Engineer: The target is an IS200/IS605 family transposase from the Patescibacteria group. The site spans several strands and their neighbouring loops and helices.

Target sequence: MPNKVIWWHGAHSTHRLLYHIVFVPKYRRAVLRGKLTRRIYQLWYECCKVNKWYIHELQILPDHVHMLIQLPPTITPAKAIQYLKSGSSRVIRREYPELEEWLWGDSLWQDGYFAETVGRTNEEAMRQYIRKQWEAEPSSSSGL

Starting minibinder, 63 residues: MSRAEELEREIIRKSRYLTYLEFLKLFDEIRQAYRRGEISWREFRRLIRRLFRARAEYRRRNQ

The predicted pose of the binder on its target:
């Protein structure tokens, strides 16, 4: 079972803070392009590497983002999400200047997010929930 | 009434007890409505923003 969340420790603490995060793009057109999606994956994994955060699951779909992320107690989910959103928007806008035609200097992402703590008893179920939703062809599915 | 109006009323009705599981159900329902073409992208974003706000309010009240 290689996907287990492990306990982390700092100088004076031991912690295990796992979050289910959901947010949506502001403009459908921007996220529906495969190269933009691939670049956003790269940016977020790099951001997490630099900040010592860990993405356990990440799915970027045309209509939303699902993420299972482990954070230290020194940063809130709100702040981490702010870094992920603003960092990706800034880099993507610079690398793809043609997007300014409809972005107008705006973020790729709609304001607001969902965040929920995930406990030990729920983490495998949440991994499977995320994977099934991301992997399924939803043309006939009514959701879970 | 339109599908978007139905979903908006459902968010309002459930806002008092918008548990994690109820949030996931509503999110999936709104998403499927969009994918089926029953609501526009603009309506999808508005409903999701409302759902996120309702969940945040629920959590604040129950801290």
């Amino acid at each position: 079972m290689p996907n287990k969340v492990i306990w982390w420790h700092g100088a004076h603490s031991t912690h295990r803070l796992l979050y289910h995060i959901v947010f949506v793009p502001k403009y459908r057109r921007a996220v529906l392009r495969g190269k933009l999606t691939r670049r956003i994956y790269q940016l977020w994994y790099e951001c997490c590497k630099v900040n010592k955060w860990y993405i356990h699951e990440l799915q970027i779909l045309p209509d939303h983002v699902h993420m299972l992320i482990q954070l230290p107690p020194t940063i809130t989910p709100a702040k981490a999400i702010q870094y992920l959103k603003s960092g990706s928007s800034r880099v993507i806008r610079r690398e793809y200047p043609e997007l300014e035609e409809w972005l107008w200097g705006d973020s790729l992402w709609q304001d607001g997010y969902f965040a929920e703590t995930v406990g030990r008893t729920n983490e495998e179920a949440m991994r499977q929930y995320i994977r099934k939703q991301w992997e399924a062809e939803p043309s006939s599915s009514s959701g879970l | 009434m339109s599908r978007a109006e139905e979903l908006e009323r459902e968010i309002i009705r459930k806002s008092r007890y918008l548990t994690y599981l109820e949030f996931l159900k509503l999110f999936d329902e709104i998403r499927q409505a969009y994918r089926r073409g029953e609501i526009s992208w603009r309506e999808f974003r508005r409903l999701i923003r409302r759902l996120f706000r309702a969940r945040a309010e629920y959590r604040r009240r129950n801290q």

How do they meet?

Analyst: The binder presents its second and third helices. Every structure and outcome here reflects a computed prediction rather than an experiment. Each round is compared with the baseline, the best design so far.

Engineer: What does Y20A+R55E do?

Analyst: The modelled interface deteriorates sharply. Binder Y20 hydrogen-bonds to target H20 and lies against F114, E116 and M126, contacts that alanine largely gives up. Binder R55 loses its salt bridge to target E116, which glutamate may repel. Either mutation could be responsible.

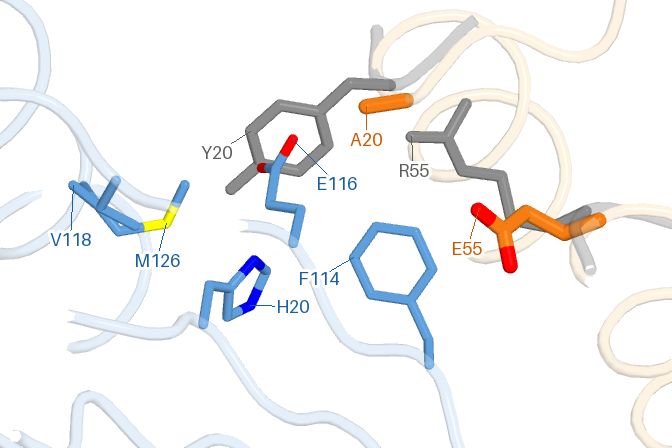
Y20A+R55E near target H20, F114, E116 and M126, with old side chains gray, new ones orange and target residues blue. In every panel, a dashed line is a polar contact in that particular model; the text counts only contacts that most of the models share.

Engineer: And R49M?

Analyst: The predicted effect is positive, and M49 joins the baseline. Both side chains rest against target Q110 from the third helix. Elsewhere, binder F27 gains contact with target H66 and binder R59 with target E116, but other contacts disappear, so the cause is unclear.

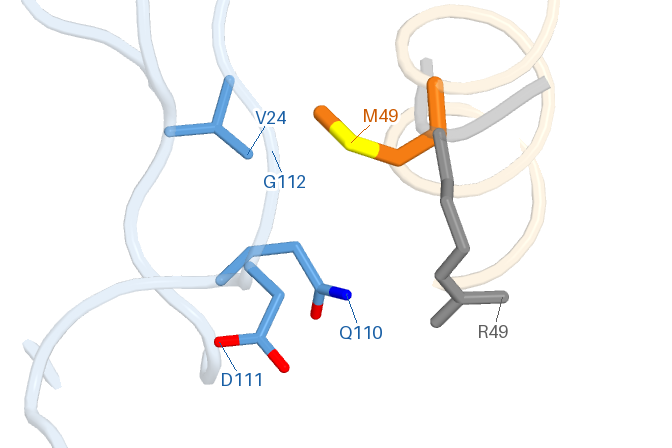
R49M beside target V24, Q110, D111 and G112.

Engineer: How about Y20P+R31F?

Analyst: The predicted effect is strongly negative, with no reliable placement of the binder. Phenylalanine cannot form binder R31's salt bridges to target D63 and E137. Proline removes the binder's Y20 ring and may also distort the second helix.

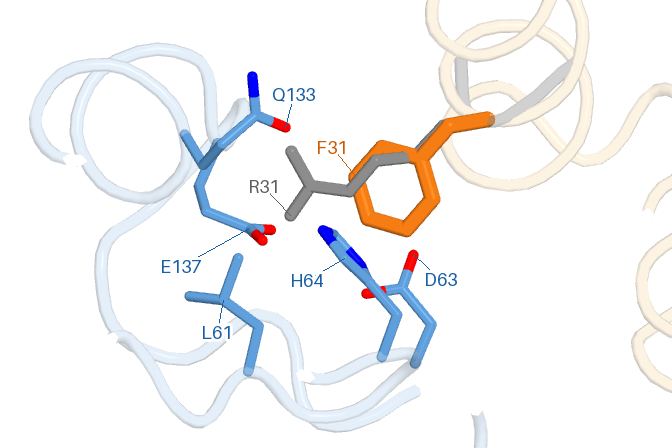
R31F, overlaid on the baseline pose, near target D63, H64, Q133 and E137.

Engineer: What happens with F23R?

Analyst: The modelled interface deteriorates badly, and the binder's position becomes uncertain. Binder F23, on the second helix, sits against target F114. Arginine probably brings charge to a spot better suited to a nonpolar ring.

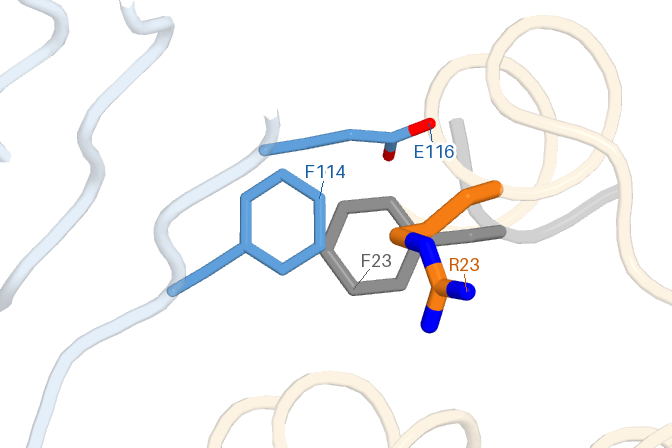
F23R beside target F114 and E116.

Engineer: And D28Y+R31Y?

Analyst: This has a large negative predicted effect. Binder D28 hydrogen-bonds to target Y129, while binder R31 pairs with target D63 and E137. Two bulky rings might crowd this region, but there is no dependable pose to confirm it.

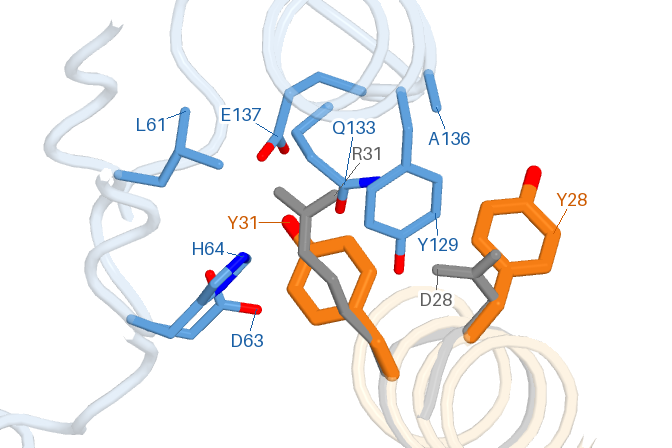
D28Y+R31Y, overlaid on the baseline pose, near target D63, H64, Y129 and E137.

Engineer: What does F52Y give?

Analyst: The modelled interface deteriorates severely, leaving the docking unresolved. Binder F52, on the third helix, nestles against target V22, Y113 and F114. Tyrosine adds only a hydroxyl, which suggests this hydrophobic patch lacks either room or a hydrogen-bond partner for it.

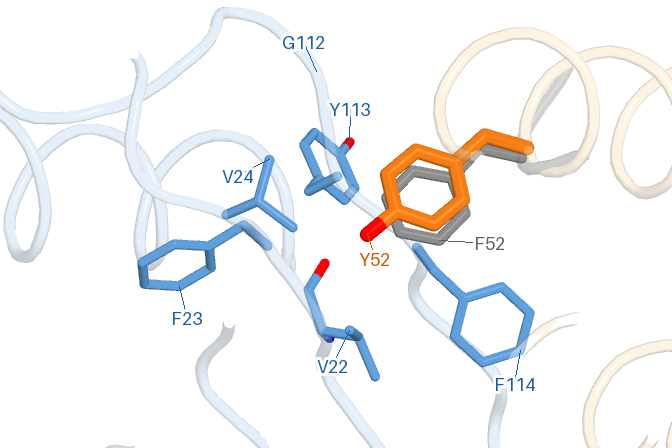
F52Y among target V22, F23, G112, Y113 and F114.

Engineer: How does R31Y+R35N fare?

Analyst: Its predicted effect is heavily negative, and no trustworthy pose emerges. Both binder arginines form salt bridges to target E137, and the one at 31 also reaches target D63. Losing both charges beside these acids is a plausible cause.

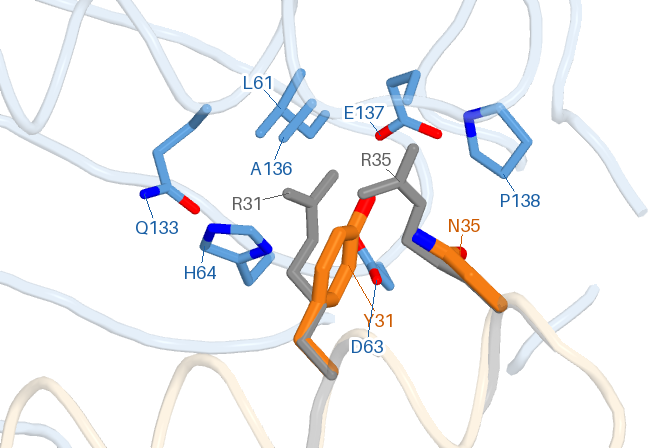
R31Y+R35N, overlaid on the baseline pose, near target D63, A136, E137 and P138.

Engineer: What about R45Q+R59Y?

Analyst: The modelled interface deteriorates greatly. Binder Q45 keeps arginine's hydrogen bond to the target K26 backbone and adds others to target P25 and Q110. Binder Y59 only grazes target E116, whereas arginine forms a salt bridge there and bonds to the target A115 backbone. Those losses may matter, though the mutations' effects cannot be separated.

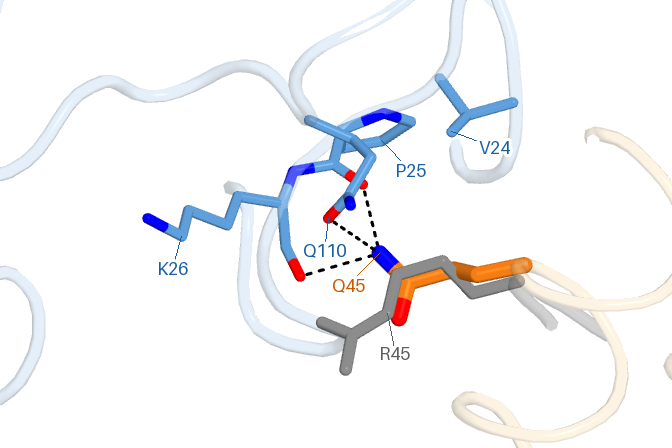
R45Q beside target V24, P25, K26 and Q110.

Engineer: And R45H?

Analyst: The predicted effect is strongly negative. Histidine lies against target V24, K26 and Q110, but its hydrogen bond goes to the P25 backbone instead of K26. Binder R35 also loses its bond to target A136. Arginine's reach or charge may matter more at this loop than added contacts, which would fit the glutamate round too.

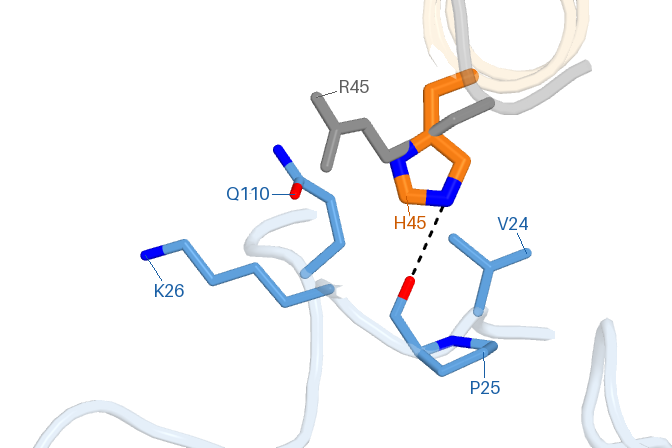
R45H beside target V24, P25, K26 and Q110.

Engineer: What comes of F27Y+R55H?

Analyst: The modelled interface deteriorates steeply. Binder Y27 gains a hydrogen bond to target H64 but loses phenylalanine's contact with H66. Binder H55 stays against target F114, with a hydrogen bond replacing the E116 salt bridge. The cost could lie in burying a hydroxyl, losing the charge pair, or both.

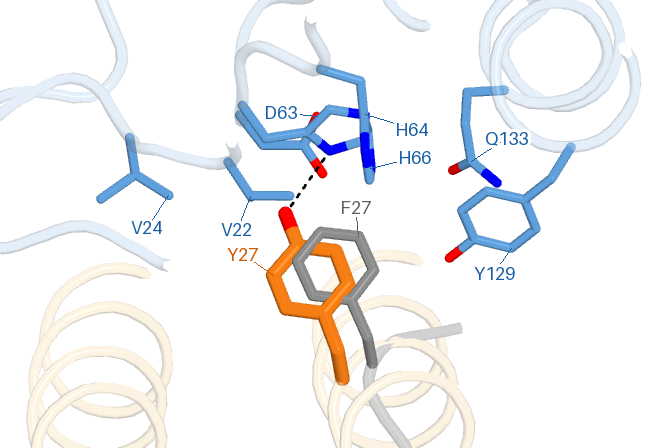
F27Y near target V22, H64 and H66.

Engineer: How about Q32R+R59K?

Analyst: The modelled interface improves, and both mutations enter the baseline. Binder position 32 has no persistent target contact before or after. Lysine at 59 retains the bond to the target A115 backbone and the E116 salt bridge, with less packing. These contacts do not explain the gain.

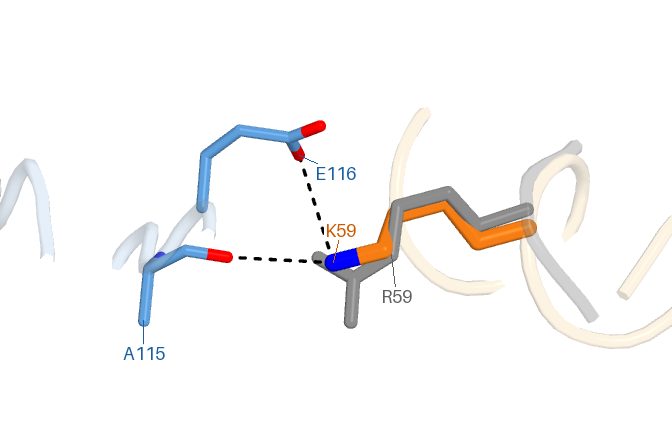
R59K beside target A115 and E116.

Engineer: What does D28A+R31L do?

Analyst: The predicted effect is positive, so both are carried forward. Alanine gives up binder D28's hydrogen bond to target Y129. Leucine loses arginine's polar links to target D63 and Q133, but still touches D63 and H64 and now meets W134. Binder F23 also gains contact with target W134, while binder L24 bonds to it through its own backbone and reaches target I130. Together, the smaller nonpolar side chains may let the tryptophan settle against the second helix.

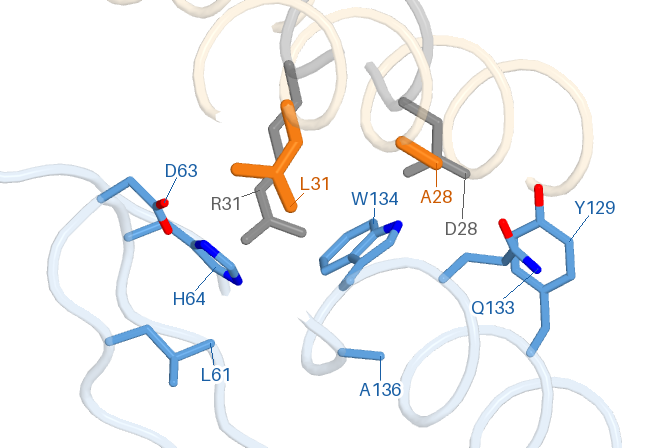
D28A+R31L near target D63, H64, Y129, Q133 and W134.

Engineer: And L31I+M49F?

Analyst: The modelled interface deteriorates drastically, with no credible placement. Binder L31 fits against target D63, H64 and W134, and binder M49 against target Q110. Isoleucine branches nearer the backbone and phenylalanine is stiffer than methionine, so either might spoil the fit.

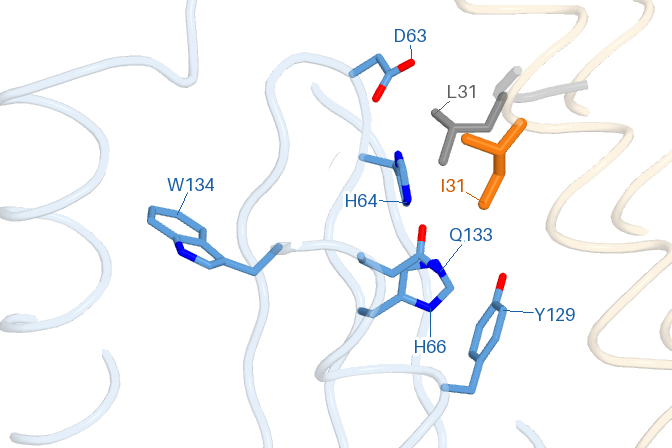
L31I near target D63, H64 and W134.

Engineer: What happens with L24Q+E43D?

Analyst: The predicted effect is very negative, and the pose is uncertain. Binder L24 lies against target Y129, I130 and W134, while binder E43 has no lasting target contact. Polar glutamine in that hydrophobic patch is the likelier cause, though aspartate could weaken the third helix.

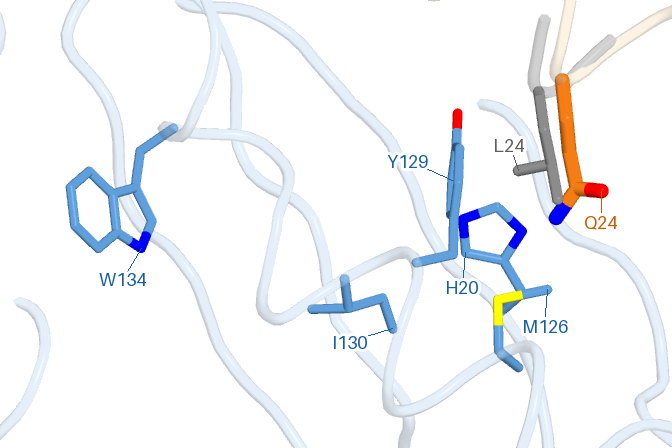
L24Q among target M126, Y129, I130 and W134.

Engineer: How does Y20A+W41E fare?

Analyst: The modelled interface deteriorates sharply, leaving no reliable arrangement. Binder W41 spreads across target P25, Y27, R28 and D63 and hydrogen-bonds to the K26 backbone. Glutamate probably cannot cover that surface, and alanine removes another large ring at the same time.

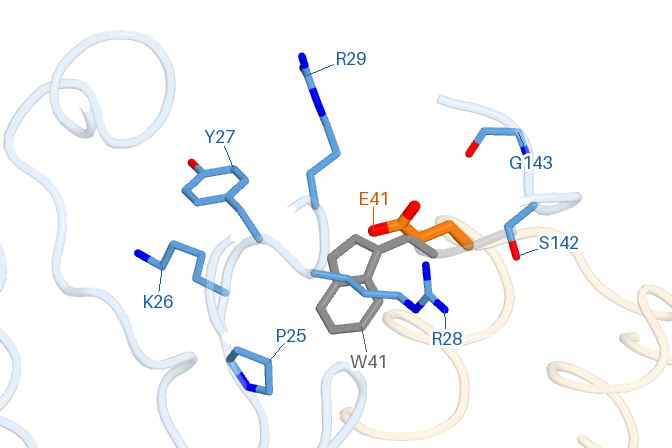
W41E beside target P25, K26, Y27 and R28.

Engineer: And F23Q+R55K?

Analyst: A large negative effect is predicted, with the docking in doubt. Binder F23 touches target F114 and W134, and binder R55 lies on target F114 while pairing with E116. Lysine keeps the charge but lacks arginine's flat end, and glutamine has no ring, so packing may suffer at both positions.

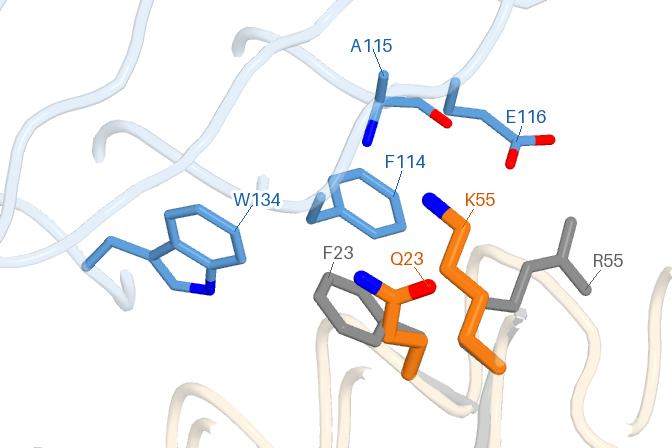
F23Q+R55K, overlaid on the baseline pose, near target F114, E116 and W134.

Engineer: Which design is best overall?

Analyst: The one carrying D28A+R31L+Q32R+R49M+R59K. Its modelled interface improves greatly on the start and is predicted with confidence.

Final sequence: MSRAEELEREIIRKSRYLTYLEFLKLFAEILRAYRRGEISWREFRRLIMRLFRARAEYKRRNQ

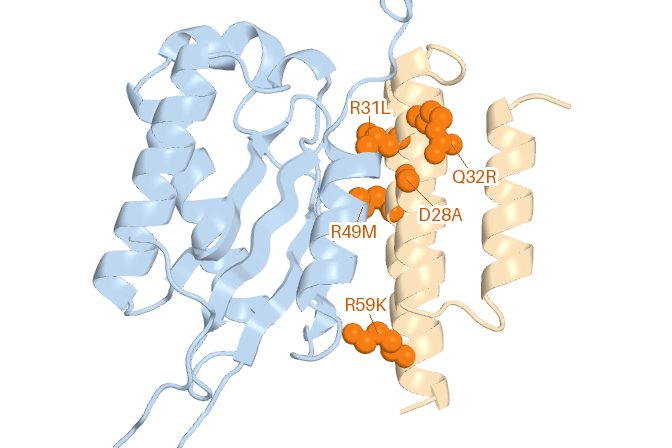
The whole final complex, with the target pale blue, the binder pale orange and side chains that differ from the start as orange spheres.

Engineer: What does this target want from a binder?

Analyst: The predictions favor a nonpolar core. Binder rings Y20, F23, F27 and F52 cover the target strands around V22 and F114, and binder W41 covers the target loop around P25. Binder leucines 24 and 31, with a small residue at 28, accommodate target W134.

Around that core, they favor long, positive side chains: binder R35 near target D63, binder R45 at the target K26 backbone, and binder R55 and K59 beside target E116. Methionine is preferred to arginine at binder position 49.

The clearest things to avoid in the binder are arginine at 23, histidine at 45 and tyrosine at 52. Paired mutations also argue, less directly, against removing the rings at 20 and 41, making 24 polar, or putting an aromatic residue at 31.